Engineer: The target is a carrier domain-containing protein from Pseudomonas: MRDAIFTIIHGALVEVNATRKEKIDLSSIDSLALYGTTGVFDSMQLVSFLAAVEEGLDDELGIEISLTSEKAVSQTISPFSSVSCLMDFIIAEQQPLLASA

The starting design is a 78-residue minibinder: DDDDMSDEEIIKKIEKYVKKFKKFLKKRLKNRIKRLGIKNKEKIRRLKERMKSYLYFFTKLLTYELWAKHGREVIIFL

Predicted complex (target, then binder):
Amino acid sequence: MRDAIFTIIHGALVEVNATRKEKIDLSSIDSLALYGTTGVFDSMQLVSFLAAVEEGLDDELGIEISLTSEKAVSQTISPFSSVSCLMDFIIAEQQPLLASA
Amino acid sequence: DDDDMSDEEIIKKIEKYVKKFKKFLKKRLKNRIKRLGIKNKEKIRRLKERMKSYLYFFTKLLTYELWAKHGREVIIFL
């Protein structure tokens, strides 16, 4: 599951990266800062990336998740801080224990 | 554009980028529906609702970036 999610995120990075003049180094992306002071994306790139990730999760894994929900944006540790944070949020949302309350 | 610093001009800049991004999202959705052969009308409706959510989220982020950069108070959770 984690490897499949990572593959989807990597594909979304490649897609957004293709539209950039300054290319992001995608050889080691786990700690890549996505959005914020040190993040590589502006607002348009971030949301384009998130849309691509959501589409990939649905199309490839059948996972329906919102990365732009109030739950996502209200996290103490922002899922938009890095690829690792984003993966942790997605994996946590797949745990049915507390997410639906 | 930022050197004008007027609220009205900031709002117009936001509207311009939102319109541009909406066009991008519509094209992306159309291409995805075609590529995957999605025919289910309810699925298409849900995908259109998701597109509206992306656009809303983008608008909030862009508002925060532009207003915060010009010293305005904005509350956004990121």
């Amino acid at each position: 599951m984690r490897d499949a999610i990572f593959t989807i995120i990597h594909g979304a990075l490649v897609e957004v990266n293709a539209t950039r003049k300054e290319k992001i180094d995608l050889s080691s992306i786990d700690s890549l800062a996505l959005y914020g002071t040190t993040g590589v994306f502006d607002s348009m790139q971030l949301v384009s990336f998130l849309a691509a990730v959501e589409e990939g999760l649905d199309d490839e894994l059948g996972i329906e998740i919102s990365l732009t929900s109030e739950k996502a944006v209200s996290q103490t540790i922002s899922p938009f801080s890095s690829v690792s944070c984003l993966m942790d949020f997605i994996i946590a949302e797949q745990q049915p224990l507390l997410a639906s309350a | 554009d930022d050197d004008d610093m007027s609220d009205e001009e900031i709002i117009k800049k936001i509207e311009k980028y939102v319109k541009k991004f909406k066009k991008f999202l519509k094209k992306r959705l159309k291409n995805r529906i075609k590529r995957l052969g999605i025919k289910n009308k309810e699925k298409i409706r849900r995908l259109k609702e998701r597109m509206k959510s992306y656009l809303y989220f983008f608008t909030k982020l862009l508002t925060y970036e532009l207003w915060a950069k010009h010293g305005r108070e904005v509350i956004i959770f990121l």

What does the site look like?

Analyst: The target offers an acidic patch, including E55, D58, D59 and E64, and a largely nonpolar surface around M44, V47, V73 and F80, with hydroxyl groups at Y35, S43 and T68. Two binder helices lie across them. The structures and all effects on binding are computed by a prediction model, not measured.

Engineer: The first step is F77->Y, in the binder's C-terminal loop. What happens?

Analyst: It is predicted to be harmless. Neither ring holds a lasting contact with the target, so the added hydroxyl has no evident partner. The starting design remains the current lead.

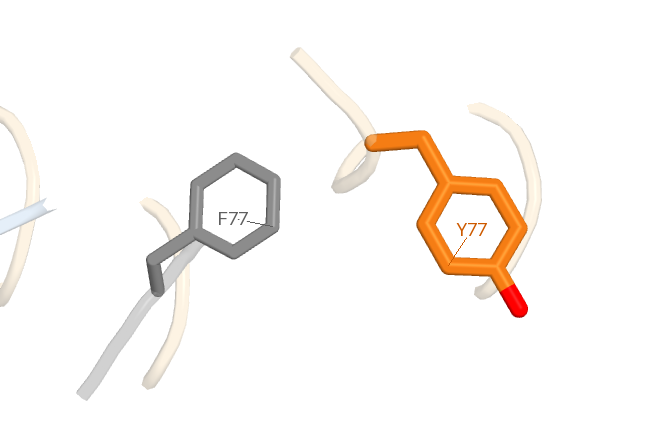
F77->Y, with the old binder overlaid on the new pose, the old side chain gray and the new orange; target residues, blue in close-ups, are too distant to appear. Throughout, dashed lines are the polar contacts of just the one model drawn; only those that persist from model to model count as bonds in the text.

Engineer: And F24->D, in binder helix 1?

Analyst: The calculation is indifferent to it. F24 only grazes target S48 and aspartate makes no stable contact, so there seems little to lose. Ties like this are not carried forward.

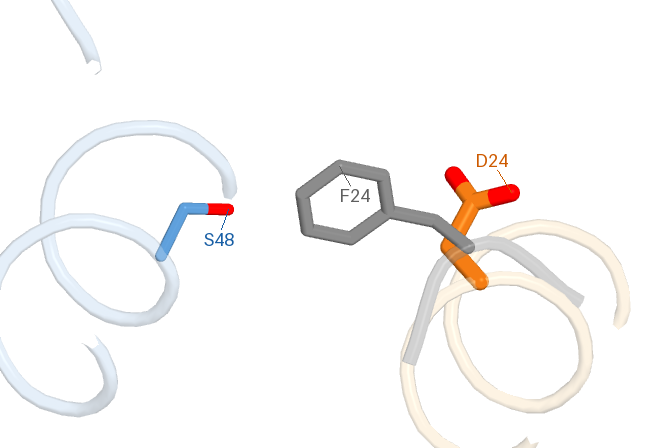
F24->D beside target S48.

Engineer: What about L61->S, in helix 2?

Analyst: Binding is about as likely, by the model. Leucine rests against target Y35 and S43, which serine hardly reaches. New contacts, from binder S53 to target T68 and binder F57 to target L46, may compensate.

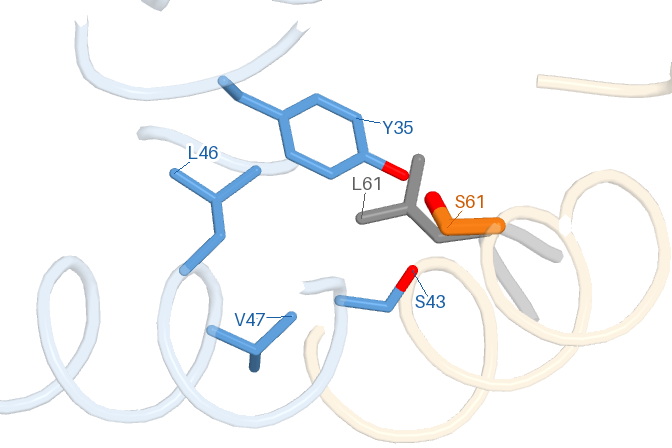
L61->S with target Y35, S43, L46 and V47.

Engineer: How does F58->V fare, on the same helix?

Analyst: It is predicted to be neutral. Valine covers the same target residues as the ring, S43, M44 and V47, so a smaller nonpolar group apparently suffices.

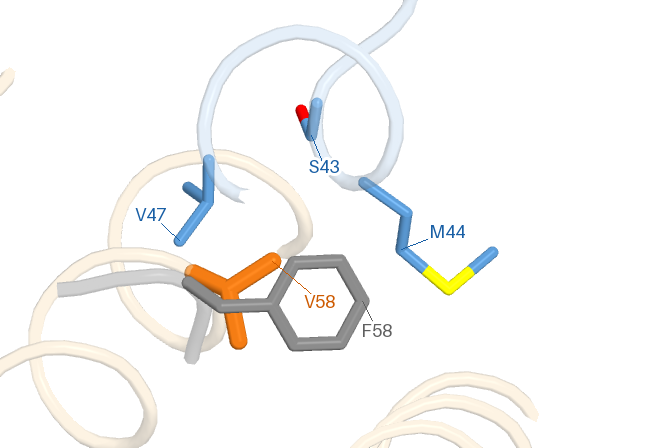
F58->V with target S43, M44 and V47.

Engineer: What does R32->E do in helix 1?

Analyst: It is predicted to impair binding severely. Arginine lies against target E55 and forms salt bridges with D58 and D59. Glutamate loses these and puts a negative charge beside E55, probably repelling the acidic patch. Binder K43 also loses its bridge to target D58.

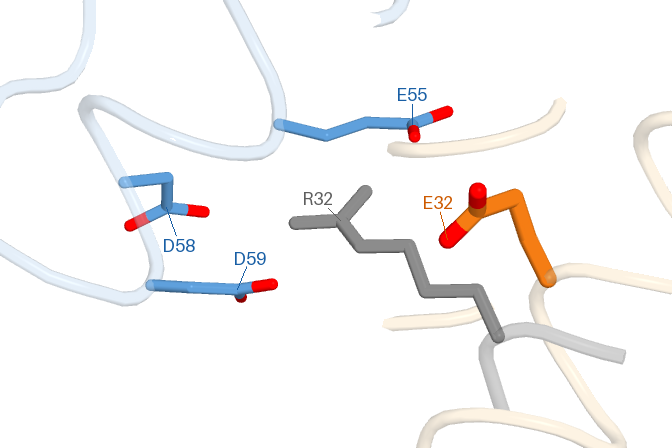
R32->E with target E55, D58 and D59.

Engineer: And E65->D, in helix 2?

Analyst: The calculation favors neither version. Both carboxylates hydrogen-bond to target Y35 and S43, so the shorter one seems adequate, although binder L61 slips off S43.

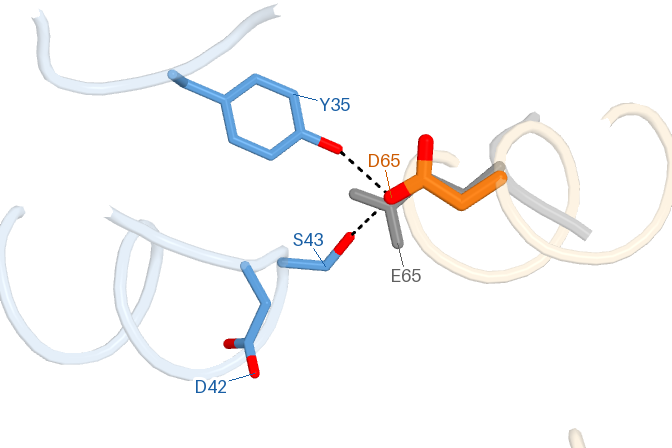
E65->D with target Y35, D42 and S43.

Engineer: Staying on that helix, what about F57->L?

Analyst: This mutation is predicted to be harmless. Phenylalanine nestles against target V47, T68, V73 and F80. Leucine keeps all but F80, apparently preserving enough nonpolar contact.

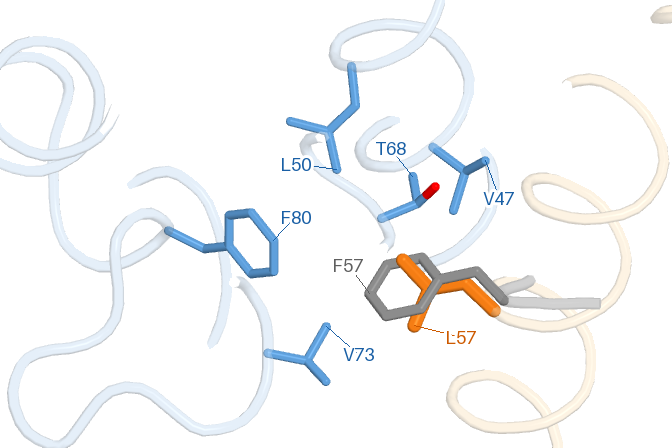
F57->L with target V47, T68, V73 and F80.

Engineer: And F57->N?

Analyst: That is disfavored by the calculation. Asparagine touches target T68 and hydrogen-bonds to its backbone, but gives up V47, V73 and F80, while binder L61 loses its packing too. Set beside leucine, this suggests the position needs a hydrophobic side chain.

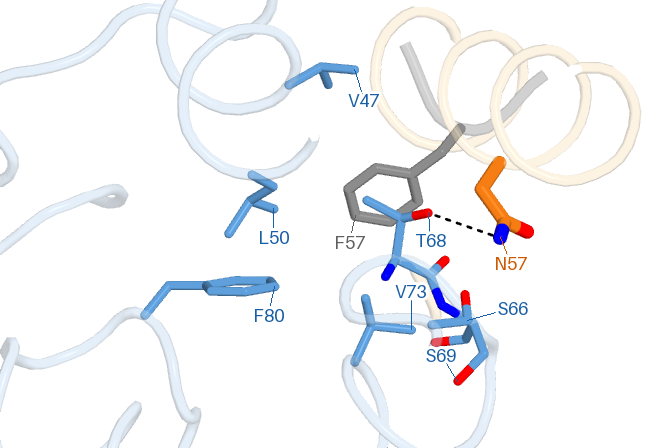
F57->N with target V47, T68, V73 and F80.

Engineer: What comes of K43->Y, early in helix 2?

Analyst: Predicted binding holds steady. Lysine's salt bridges to target D58 and E64 give way to a hydrogen bond from tyrosine to D58, which may be an adequate substitute.

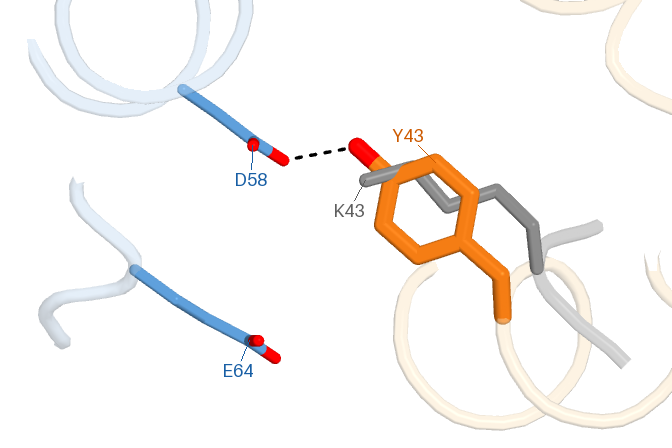
K43->Y with target D58 and E64.

Engineer: Back in the loop, how about F77->L?

Analyst: By the model, it makes no real difference. Leucine, like phenylalanine, finds no persistent partner on the target.

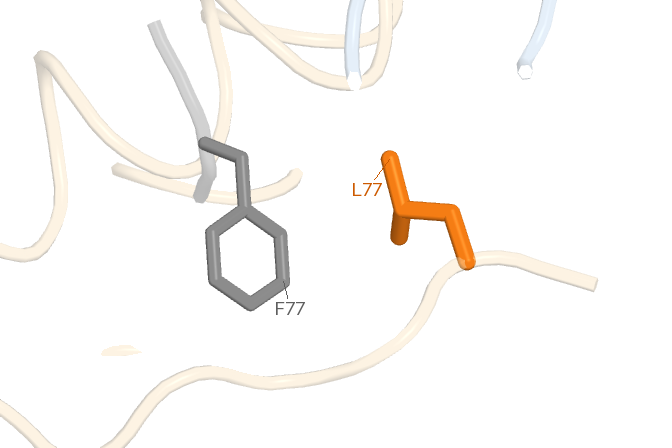
F77->L, with the old binder overlaid on the new pose and no target residue near enough to draw.

Engineer: What about R28->W, in helix 1?

Analyst: The design is far less likely to bind, by the model. Arginine pairs with target E15 and E55 and leans on A52, whereas tryptophan merely brushes E55. Binder K43 also loses its bridge to target D58. The lost charge pairing is the likely cause.

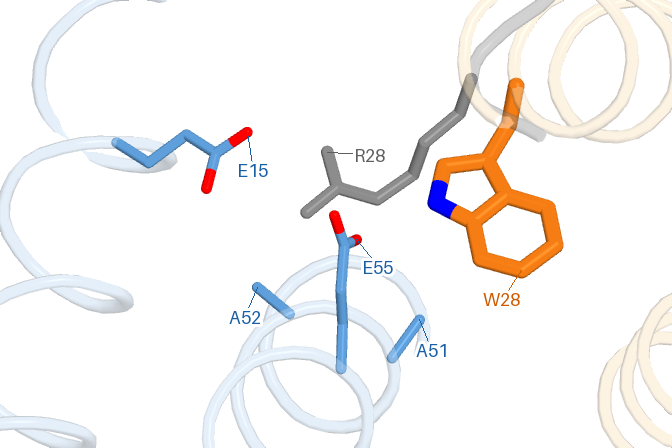
R28->W with target E15, A52 and E55.

Engineer: And Y54->S, in the middle of helix 2?

Analyst: It is predicted to improve binding, and this design becomes the current lead. Tyrosine sits against target V47, A51 and E54, hydrogen-bonding to the last. Serine instead bonds through its backbone to target T68. Binder S53 gains hydrogen bonds to T68's side chain and backbone, and binder E65 gains one to the backbone of target S43. Removing the bulky ring may let the helix settle closer.

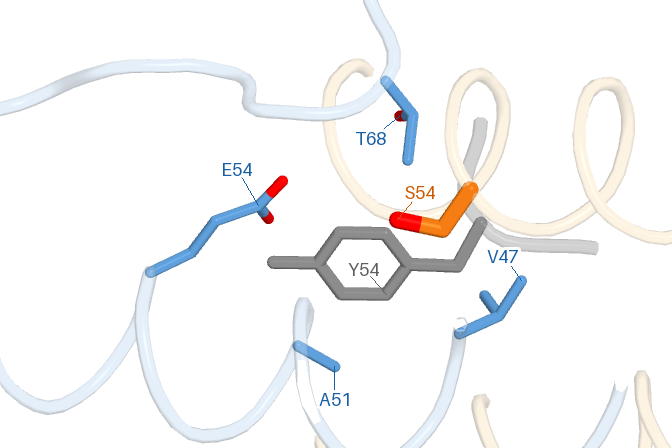
Y54->S with target V47, A51, E54 and T68.

Engineer: With S54 carried forward, what does E42->D do in helix 2?

Analyst: It is neither favored nor disfavored by the calculation. The charge is unchanged, and neither residue steadily engages the target.

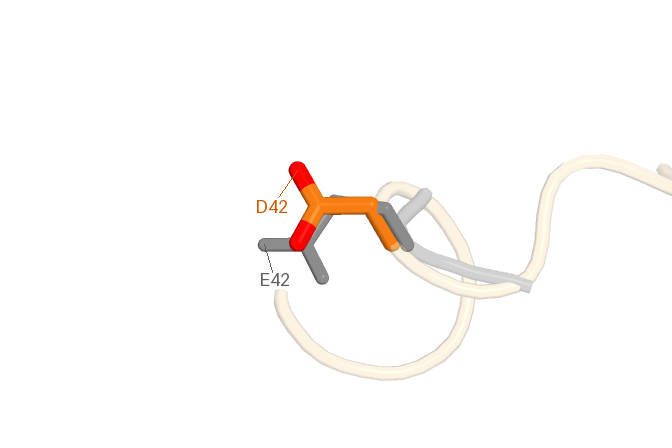
E42->D, with no target residue near enough to draw.

Engineer: Next door, how does K43->L fare?

Analyst: This step is predicted to be harmful. The salt bridges to target D58 and E64 vanish, and leucine puts nothing in their place. Tyrosine, tolerated in the earlier lead, keeps a hydrogen bond, so some polar link here seems to matter.

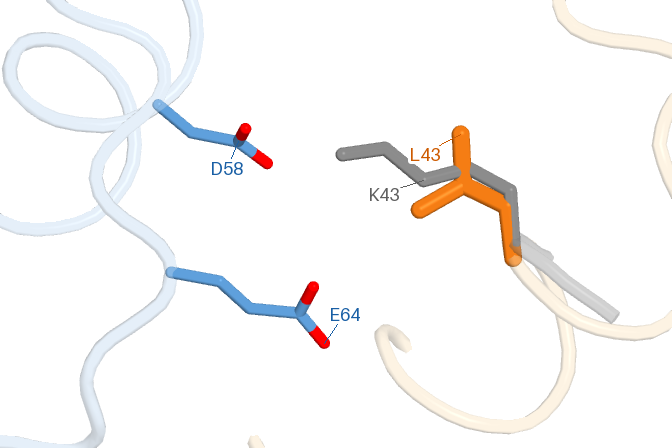
K43->L with target D58 and E64.

Engineer: What about F58->M?

Analyst: The model makes binding less likely. Methionine keeps target M44 and V47 but loses S43, and binder E65 stops packing against S43 as well. Phenylalanine and valine both reach that serine, which may be the distinction, though the valine result comes from the earlier lead.

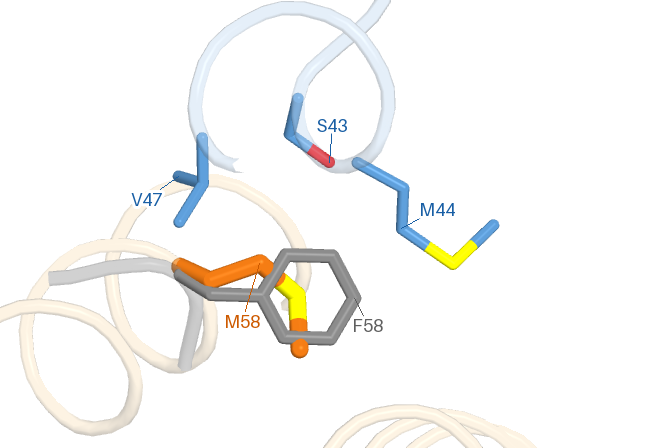
F58->M with target S43, M44 and V47.

Engineer: And R50->Y, also in helix 2?

Analyst: It comes out as harmless in the prediction. In the current lead, arginine bridges to target D58 and E64 and touches S66, while tyrosine keeps only S66. Binder K43 pairs with the same acids, perhaps making these bridges dispensable.

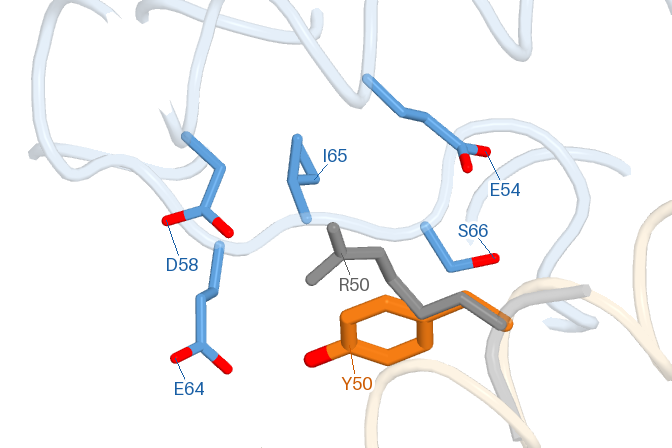
R50->Y with target D58, E64 and S66.

Engineer: Returning to helix 1, what does R28->V do?

Analyst: The calculation strongly disfavors it. Valine loses the salt bridges to target E15 and E55 and only skims the latter. With large and small uncharged replacements both faring badly, arginine's charge and reach look important.

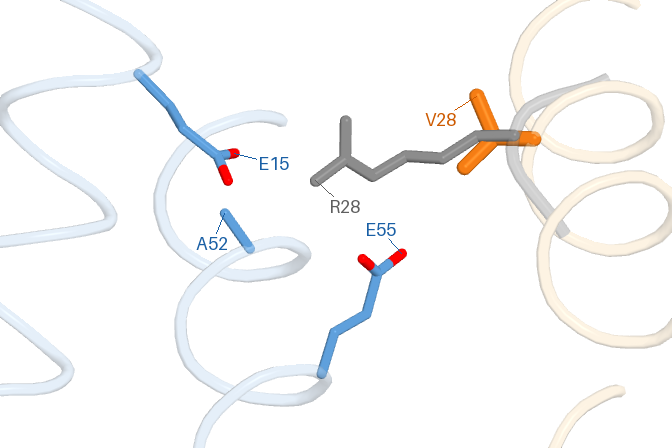
R28->V with target E15, A52 and E55.

Engineer: How about L61->Y, in helix 2?

Analyst: It is predicted to impair binding. Tyrosine retains leucine's contact with target Y35 but loses S43. That alone is a weak explanation, since serine hardly reaches either and is tolerated in the earlier lead. The ring may simply be too bulky.

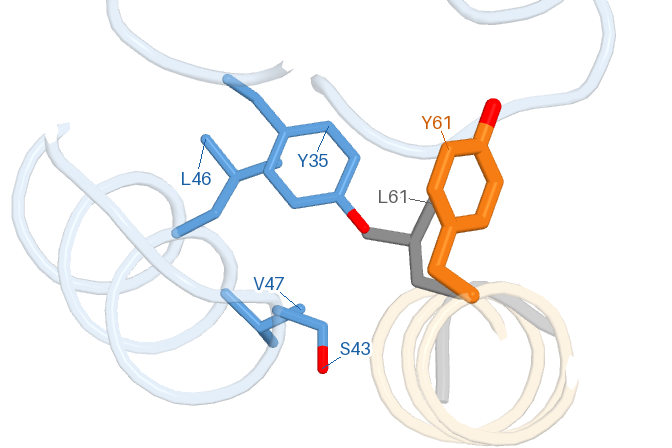
L61->Y with target Y35, S43, L46 and V47.

Engineer: And I76->N, in the C-terminal loop?

Analyst: This mutation is predicted to be helpful and joins the current lead. Neither residue has a stable target contact, but binder L78 now lies against target Y35 and F80. The effect is probably indirect, with the polar asparagine letting the tail rearrange.

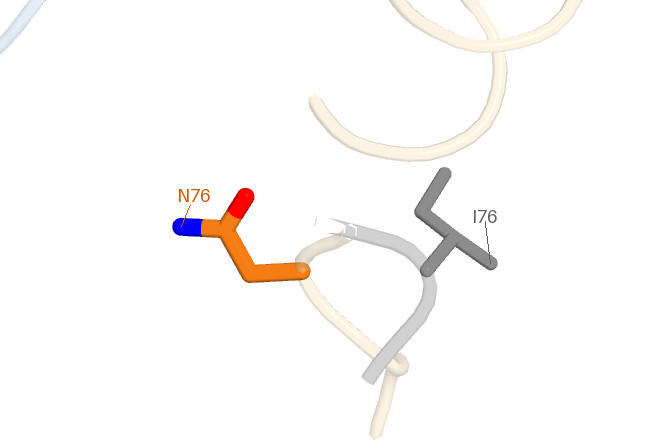
I76->N, with no target residue near enough to draw.

Engineer: Which design is best overall?

Analyst: The one carrying Y54->S and I76->N. By the model, it is far more likely to bind than the start, and its interface is predicted with confidence: DDDDMSDEEIIKKIEKYVKKFKKFLKKRLKNRIKRLGIKNKEKIRRLKERMKSSLYFFTKLLTYELWAKHGREVINFL

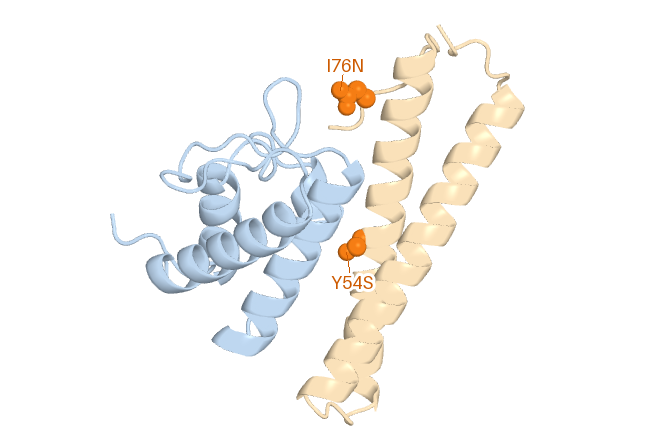
The whole final complex, with the target pale blue, the binder pale orange and the changed side chains, S54 and N76, as orange spheres.

Engineer: So what does this target want from a binder?

Analyst: The predictions favor positive charge facing the acidic patch, above all binder R28 against target E15 and E55, and binder R32 against target D58 and D59. Binder position 43 appears to need a side chain that can bond to target D58, while 50 can do without its charge.

On the nonpolar surface, they favor phenylalanine or leucine at binder position 57, phenylalanine or valine at 58, and a modestly sized residue at 61, with either acid at 65 to hydrogen-bond to target Y35 and S43. They also prefer a small serine at binder 54, where the helix meets target T68, and asparagine at binder 76, with nearby L78 reaching target Y35 and F80.

The binder changes to avoid most, by the calculation, are nonpolar replacements at 28 and a negative charge at 32. Leucine at 43, asparagine at 57, methionine at 58 and tyrosine at 61 carry smaller but clear predicted costs.